# Interface changes in an antibody Fv against an MqsR family toxin

The target was a type II toxin-antitoxin system MqsR family toxin from Companilactobacillus.

Target sequence: MANPNDIKKVIEAIKKKRFFWKLSHRSKNYQTLSILGLGEEAIFNIIYNDLSWRDYSSGPLLDDHIPPIPGNIWIFGLTISNQKCYLKFQDKPSGIIMWISIHKQEYPLYLPYK

Starting Fv, numbered sequentially along its heavy (H:) and light (L:) chains: VH: QVQLVQSGAEVKKPGSSVKVSCKASGGSFGIFTLSWVRQAPGQGLEWMGSITPIFGTANYAQKFQGRVTITADESTSTAYMELSSLRSEDTAVYYCARADSPDSSHWGQGTLVTVSS VL: DIQMTQSPSSVSASVGDRVTITCRASQGFDKDFNWYQQKPGKAPKLLIYAVSNLQSGVPSRFSGSGSGTDFTLTISSLQPEDFATYYCQQDFDYITFGQGTKVEIK

Predicted starting complex, target first:
């Protein structure tokens, strides 16, 4: 469970690493891009501009593989083009910020600081 | 202009430990991932692990899990790699390296660690 | 771990020759693939990033290509300063280097 200052640091860090952002090649992610009418670069620009610490849901978390794939996982909720979205990224050991999930919320996401 | 300056060469006995430092200047020390890579004489490059200093979480190659510890001190902008239970096959040049963007890579000068009886 | 296999392990070549080095990854990824050049006694130097982009100051005789699991470094006309060891490297998941390809004078 992260405190506000840690969340602010994480957001600052990933935004300064904007060139290292990659989108996972999951069908649900590309279905969401299609539904929203947005390209990968466009949705990344929206996240870059709009994501704030109060959008935090959970993290740092371990990956749910056995054994866990290395890198802390962070989960946020953000409304993009009037659609509530589930955002999940992993901070990879290489320094890559892998956006594992950018898709519509299937269930209400708890945002402890909203 | 990022510069990485490493500690000097060391001679160690088998079974001991070595701790190599890497002092960074320029750029943001806390947010960019710093890696440790070694090269045994006449051999290729081998990634050992990495750290992103503000998270404090290190990741290690499976081969080194349990023997290597990577840490960072933001107050001095210095990263450390400690390798324990040294063997003769750990004789190598140890590099620290950091990329601040996909099109840049910065390397320390290397630290020769010699493990001999 | 993603394993990187370079071929050949060494090349004996003359100035002016075309040299091709290949690298195969054990699993596919997009453009998280780089080439490094290393001369004896020196740290490695980034040559090509994101498959095909030349690092600042790298001569145009160097080129990179590839996708999926298969990647290639080409030196179109070998120069005396190009005799070195070349490493491929992925940085998609962990960091892994190929075993190296030594380019030496014939």
């Amino acid at each position: 469970m992260a405190n506000p200052n840690d969340i602010k640091k994480v957001i600052e860090a990933i935004k300064k690493k904007r060139f290292f952002w990659k989108l996972s090649h999951r069908s649900k992610n590309y279905q969401t891009l299609s539904i929203l009418g947005l390209g990968e670069e466009a949705i990344f620009n929206i996240i870059y501009n709009d994501l704030s610490w109060r959008d935090y849901s959970s993290g740092p978390l371990l990956d749910d593989h056995i054994p866990p794939i290395p890198g802390n996982i962070w989960i946020f909720g953000l409304t993009i083009s009037n659609q509530k979205c589930y955002l999940k990224f992993q901070d990879k050991p290489s320094g890559i910020i892998m956006w594992i999930s950018i898709h519509k919320q299937e269930y209400p996401l708890y945002l402890p600081y909203k | 202009q990022v510069q990485l300056v490493q500690s000097g060469a060391e001679v160690k006995k088998p079974g001991s430990s070595v701790k190599v430092s890497c002092k960074a200047s320029g750029g943001s020390f806390g947010i960019f991932t710093l890696s440790w890579v070694r090269q045994a004489p006449g051999q290729g490059l081998e990634w050992m692990g990495s750290i992103t200093p503000i998270f404090g979480t290190a990741n290690y190659a499976q081969k080194f899990q349990g023997r290597v510890t990577i840490t960072a001190d933001e107050s001095t902008s210095t990263a450390y790699m400690e390798l324990s239970s040294l063997r003769s096959e750990d004789t190598a040049v140890y590099y620290c390296a950091r990329a601040d963007s996909p099109d840049s890579s910065h390397w320390g000068q290397g630290t020769l660690v010699t493990v001999s009886s | 771990d993603i394993q990187m296999t370079q071929s050949p392990s060494s090349v004996s070549a003359s100035v002016g020759d075309r040299v091709t080095i290949t690298c195969r990854a054990s699993q596919g990824f997009d453009k998280d693939f780089n080439w490094y050049q290393q001369k004896p006694g020196k740290a490695p130097k980034l040559l090509i990033y994101a498959v095909s982009n030349l690092q600042s100051g790298v001569p145009s005789r160097f080129s990179g290509s590839g996708s999926g699991t298969d990647f290639t470094l080409t030196i179109s006309s070998l120069q005396p300063e190009d005799f070195a060891t070349y490493y491929c490297q992925q940085d998609f998941d962990y960091i892994t280097f190929g075993q190296g390809t030594k380019v030496e004078i014939k």

All structures and binding effects described here were computed, and none was measured in a laboratory.

1. L:Asp93Met was predicted to bind better than the starting Fv and became the working design. This CDR-L3 position lost its salt bridge to target Lys92, and methionine found no steady partner. Elsewhere, L:Asp30 gained packing and a hydrogen bond with target His25, while L:Phe92 left Met98. The new contacts may have outweighed the losses.

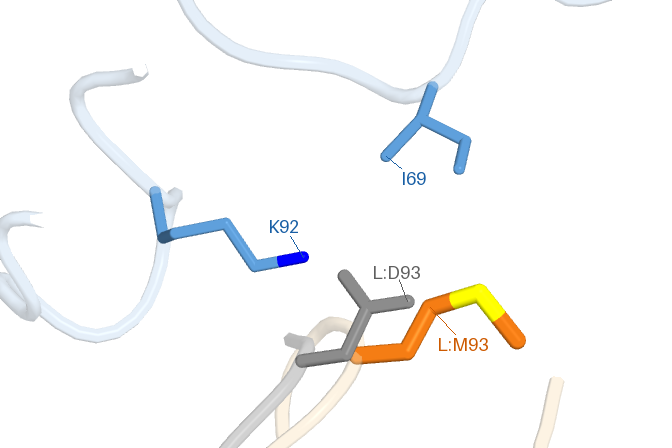
L:Asp93Met near Ile69 and Lys92, with the old side chain gray, the new one orange and target residues blue. Only one of the repeated predictions is pictured each time, with dashes for its possible hydrogen bonds; a bond that most other predictions lack is treated as absent in the text.

2. With H:Ser50Glu + H:Ile54Gln, predicted affinity fell sharply, and no reliable pose emerged. In CDR-H2, H:Ser50 had hydrogen-bonded to the target's Pro93 backbone and H:Ile54 had packed against Lys9. A longer, charged glutamate may have fitted poorly, but the two effects could not be separated.

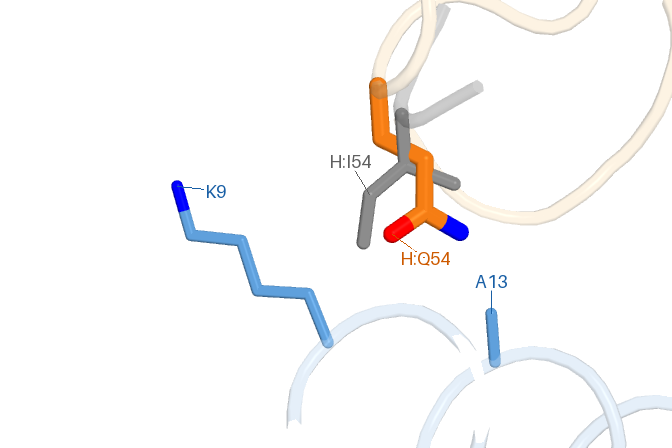
H:Ile54Gln laid onto the earlier pose, with target Lys9 and Ala13.

3. L:Asp30Gln + L:Phe92Asn + L:Ile95His was predicted to bind far worse, with its placement uncertain. The original residues had supplied, respectively, the contacts with target His25, a backbone hydrogen bond to Lys92 and packing on Ser94. Replacing two hydrophobic side chains with polar ones may have unsettled CDR-L3.

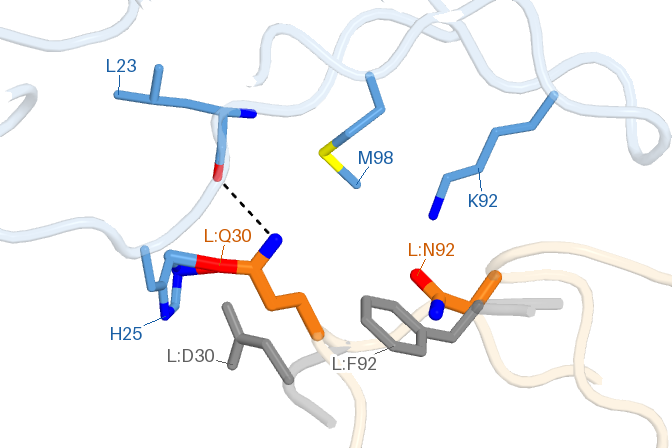
L:Asp30Gln and L:Phe92Asn with target Leu23, His25, Lys92 and Met98.

4. L:Phe92Gln + L:Ile95Val also caused a large fall in predicted affinity and left the pose unresolved. Glutamine could in principle have kept the backbone bond to target Lys92, so loss of the ring, or valine's shorter reach toward Ser94, seemed a likelier cause.

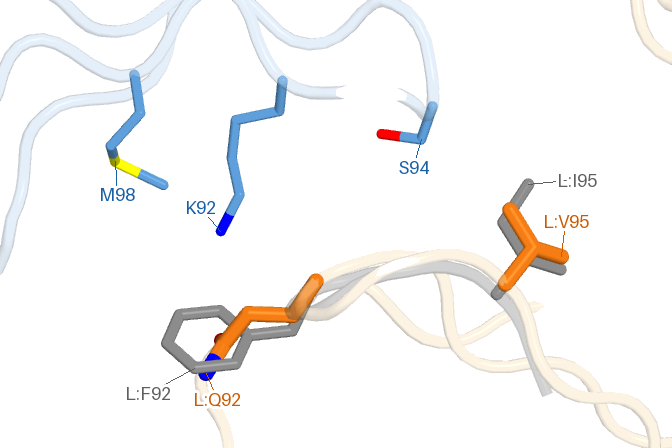
L:Phe92Gln and L:Ile95Val with target Lys92, Ser94 and Met98.

5. The mutant H:Ser50His + H:Thr52Ala + H:Phe55Trp was predicted to bind much worse and could not be placed dependably. H:Thr52 had lacked a steady contact, but H:Ser50 had bonded to target Pro93 and H:Phe55 had rested on Val10, Ala13 and Asp91. Larger side chains may have crowded either site.

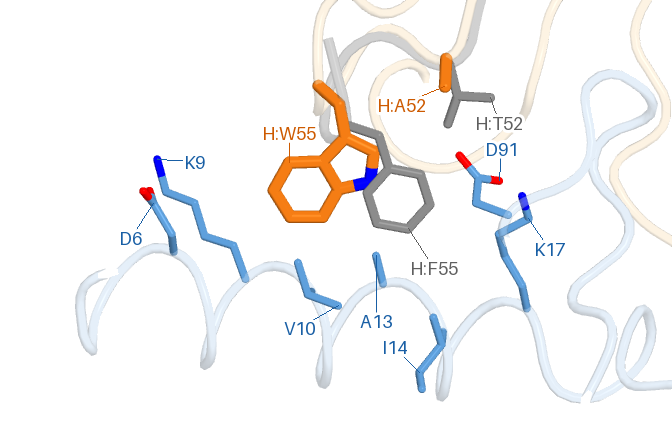
H:Phe55Trp and H:Thr52Ala laid onto the earlier pose, with target Lys9, Val10, Ala13 and Asp91 among the residues drawn.

6. Predicted affinity fell steeply for H:Phe55Ile + H:Asp100Gly + L:Tyr94Asp, and the modelled pose was unreliable. Besides replacing the ring on target Val10, the changes removed an aspartate that grazed Phe20 and a tyrosine that covered Pro70 and Pro93. A charge beside those nonpolar prolines was one plausible cost, and glycine may have loosened CDR-H3.

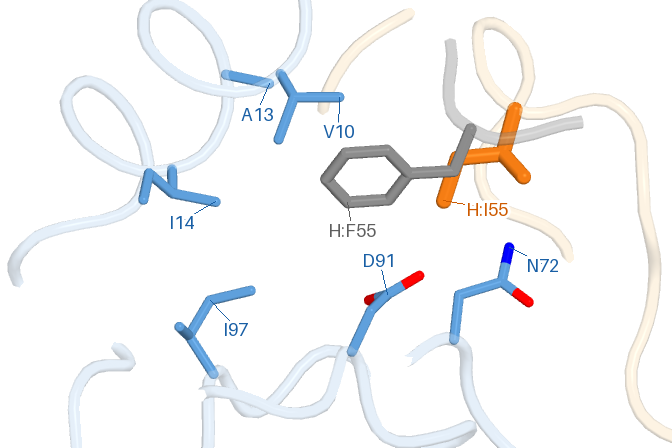
H:Phe55Ile laid onto the earlier pose, with target residues including Val10, Ala13 and Asp91.

7. H:Asn59Asp + H:Pro102Ala was predicted to bind far worse, without a trustworthy pose. H:Asn59 had packed on target Pro93, and H:Pro102 in CDR-H3 on Phe19 and Phe20. Proline stiffens a loop and stacks well against aromatic rings, so its loss could have mattered, as could the added charge.

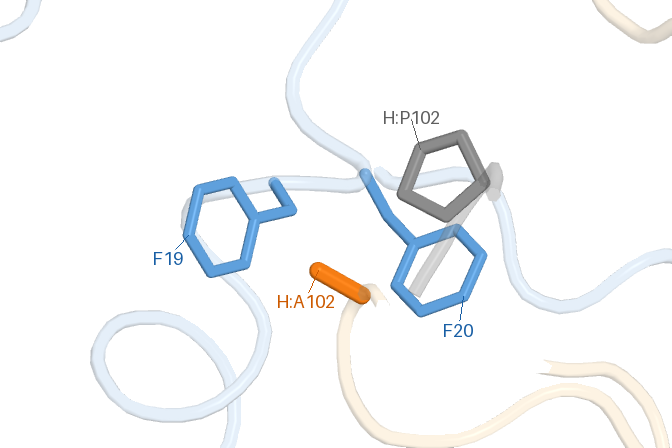
H:Pro102Ala laid onto the earlier pose, with target Phe19 and Phe20.

8. For H:Phe32Glu + L:Phe92Arg, predicted affinity dropped heavily and no convincing complex formed. H:Phe32 in CDR-H1 had packed on target Lys17 and Phe20, a role to which glutamate is poorly suited. L:Phe92 had bonded through its backbone to Lys92, which an arginine might repel.

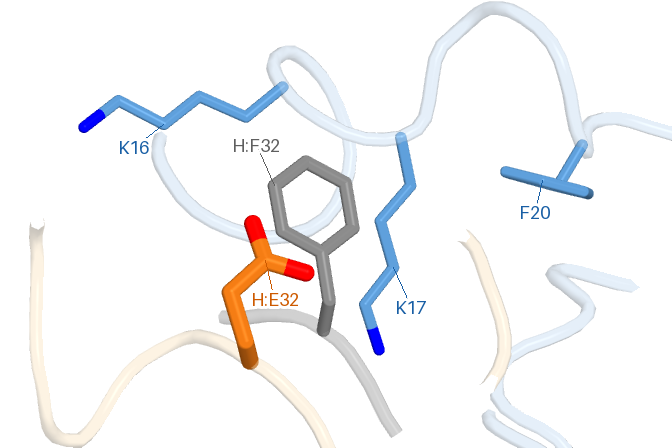
H:Phe32Glu with target Lys16, Lys17 and Phe20.

9. H:Phe55Leu + L:Asp91Tyr + L:Met93Asp was predicted to bind better and replaced the working design. H:Leu55 kept target Val10, trading Ala13 and Asp91 for Lys9. L:Tyr91 retained the backbone hydrogen bond to Ser94 and added packing on Ile96. The restored L:Asp93 packed against Lys92, regained that salt bridge and formed backbone hydrogen bonds with Ser94.

Elsewhere, H:Ile31 exchanged Lys17 for Glu12, H:Thr33 bonded to Lys17 and L:Phe92 returned to Met98, while H:Phe32 left Phe20 and L:Asp30 lost its bond to His25. Closer CDR-L3 engagement may explain the gain, although no change was isolated.

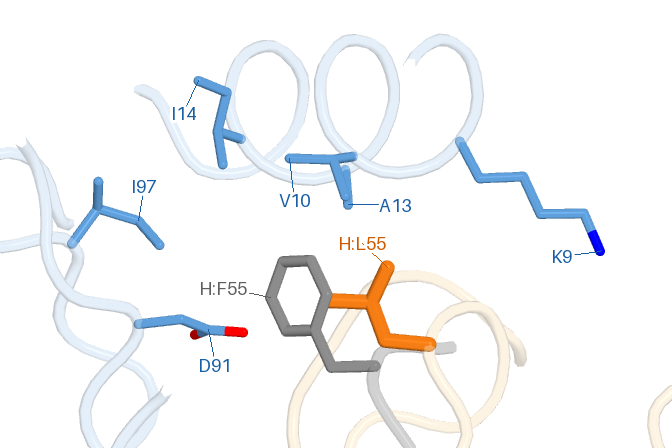
H:Phe55Leu with target residues including Lys9, Val10, Ala13 and Asp91.

10. Predicted affinity fell with H:Ile54Leu + H:Ser101Leu + L:Asp93Glu. H:Leu54 still packed on target Lys9, H:Leu101 still met Phe19, and L:Glu93 preserved the aspartate's interactions with Lys92 and Ser94. The contacts therefore did not explain the decline.

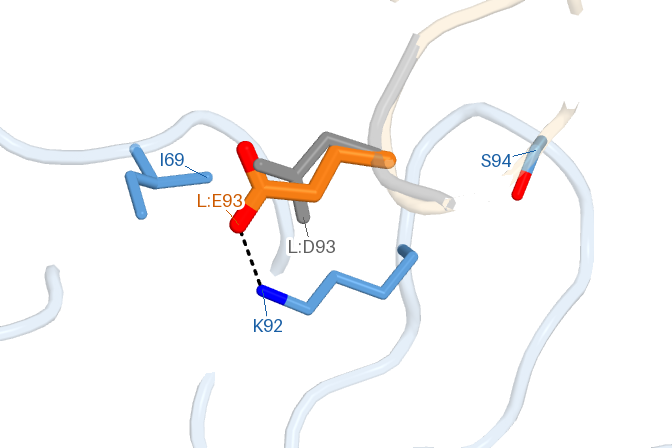
L:Asp93Glu with target Ile69, Lys92 and Ser94.

11. L:Phe92His + L:Tyr94Val raised predicted affinity, and both changes were carried forward. Packing on target Met98 gave way to glancing histidine contacts with Lys92, Ser94, Ile96 and Met98. L:Val94 kept Pro93 but not Pro70, and H:Thr33 lost contact with Gly95. Reduced packing did not account for the gain, though smaller side chains may have eased the fit.

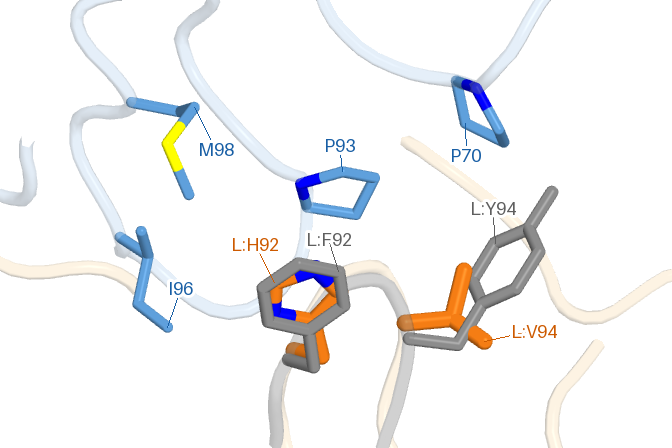
L:Phe92His and L:Tyr94Val with target Pro70, Pro93, Ile96 and Met98.

12. H:Thr33Ser left predicted affinity about level and was not adopted. The hydroxyl switched its hydrogen bond from target Lys17 to the Pro93 backbone, and H:Phe32 regained Phe20. This appeared to be an even trade.

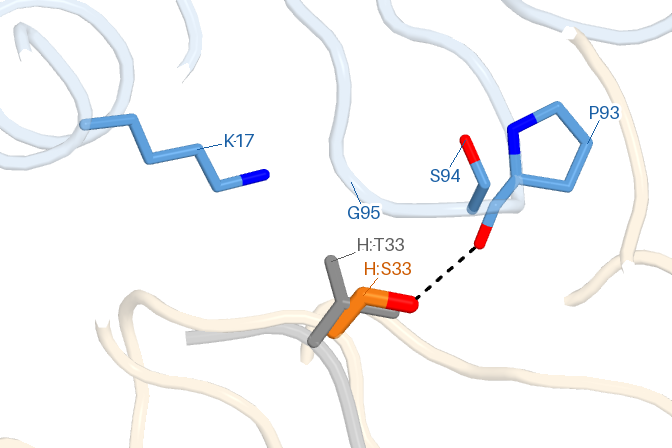
H:Thr33Ser with target Lys17, Pro93, Ser94 and Gly95.

13. H:Ser50Tyr + H:Leu55Gln + L:Asp93Lys was predicted to bind worse, in a different pose. H:Tyr50 packed on target Pro70 and bonded to the Gly71 backbone instead of Pro93. H:Gln55 moved from Lys9 and Val10 to Pro60 and Leu62. L:Lys93 lost Lys92 and Ser94 and only brushed Pro70. Added bulk, lost hydrophobicity or charge repulsion could each have displaced the Fv.

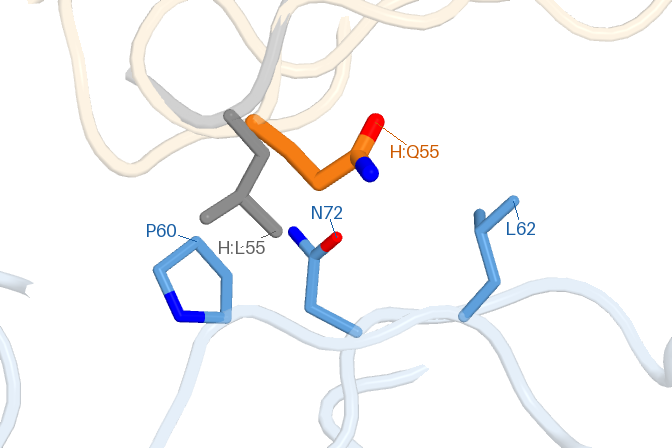
H:Leu55Gln with target Pro60, Leu62 and Asn72, the old binder laid onto the new pose.

14. H:Thr33Phe was predicted to bind about equally well, so the working design stood. The ring replaced the hydrogen bond to target Lys17 with packing on Lys17, Pro93, Ser94 and Gly95. H:Thr52 picked up a bond to Lys17, Ala13 passed from H:Ile31 to H:Leu55, and L:Asp30 swapped its Lys22 salt bridge for a backbone hydrogen bond. The gains and losses apparently cancelled.

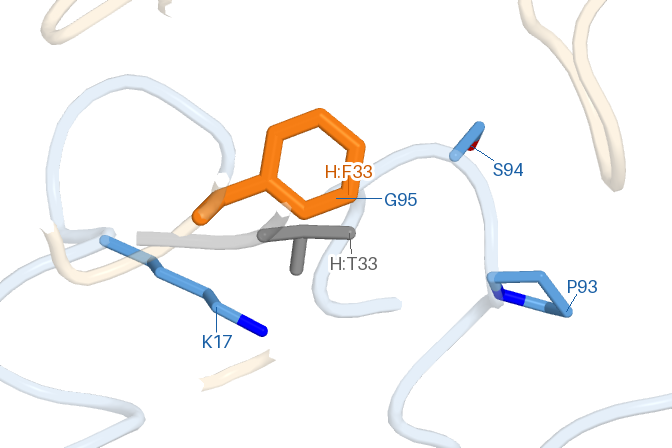
H:Thr33Phe with target Lys17, Pro93, Ser94 and Gly95.

15. With H:Ile31Ala + H:Thr33Ser, predicted affinity rose, and the pair was kept. H:Ala31 retained the target's helical Ala13 and Lys16 but released Glu12, while H:Ser33 again bonded to the Pro93 backbone instead of Lys17. Because H:Thr33Ser had been neutral on the same background, the gain pointed to alanine, alone or together with serine. Its small methyl group may have sat more comfortably against the helix.

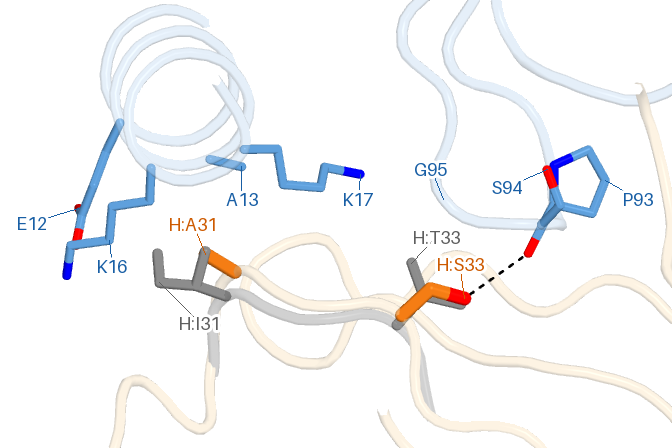
H:Ile31Ala and H:Thr33Ser with target Glu12, Ala13, Lys16, Lys17, Pro93, Ser94 and Gly95.

Mutant 15 was the best design, with a confidently modelled interface and far better predicted binding than the start. It carried H:Ile31Ala + H:Thr33Ser + H:Phe55Leu + L:Asp91Tyr + L:Phe92His + L:Tyr94Val.

Final sequence: VH: QVQLVQSGAEVKKPGSSVKVSCKASGGSFGAFSLSWVRQAPGQGLEWMGSITPILGTANYAQKFQGRVTITADESTSTAYMELSSLRSEDTAVYYCARADSPDSSHWGQGTLVTVSS VL: DIQMTQSPSSVSASVGDRVTITCRASQGFDKDFNWYQQKPGKAPKLLIYAVSNLQSGVPSRFSGSGSGTDFTLTISSLQPEDFATYYCQQYHDVITFGQGTKVEIK

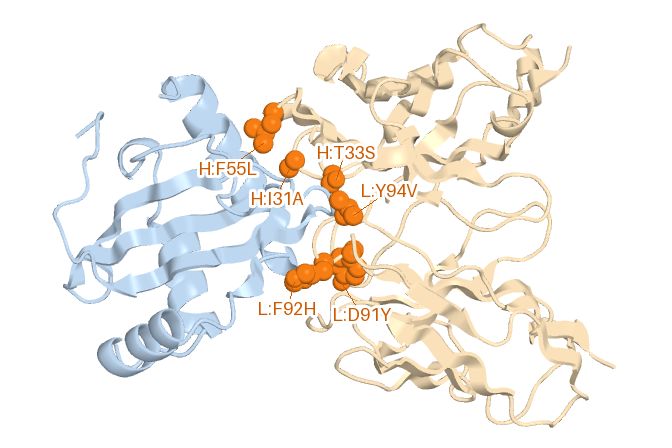
The final complex, with the target pale blue, the binder pale orange and side chains differing from the start shown as orange spheres.

The predictions favored close engagement of target residues Lys92 to Ile96. Pro93 took backbone hydrogen bonds from the small hydroxyl residues H:Ser33 and H:Ser50, and packing from H:Trp47, H:Asn59 and L:Val94, although position H:33 also tolerated threonine and phenylalanine. L:Tyr91, L:Asp93 and L:Ile95 held Ser94, with the tyrosine also covering Ile96. L:Asp30 and L:Asp32 paired with Lys22, and L:Asp93 with Lys92, though that last bridge had been dispensable in the starting Fv.

The target's helical surface suited mostly nonpolar partners: H:Ile54 and H:Leu55 at Lys9 and Val10, a small H:Ala31 at Ala13, H:Phe32 along Lys16 and Lys17, and H:Pro102 against Phe19 and Phe20. The predictions disfavored mutants with larger residues at H:50, nonaromatic residues at L:92, replacements of L:Ile95, or new charges at packing positions such as H:32 and L:94. Each of these occurred only alongside other changes, so their individual costs remained uncertain.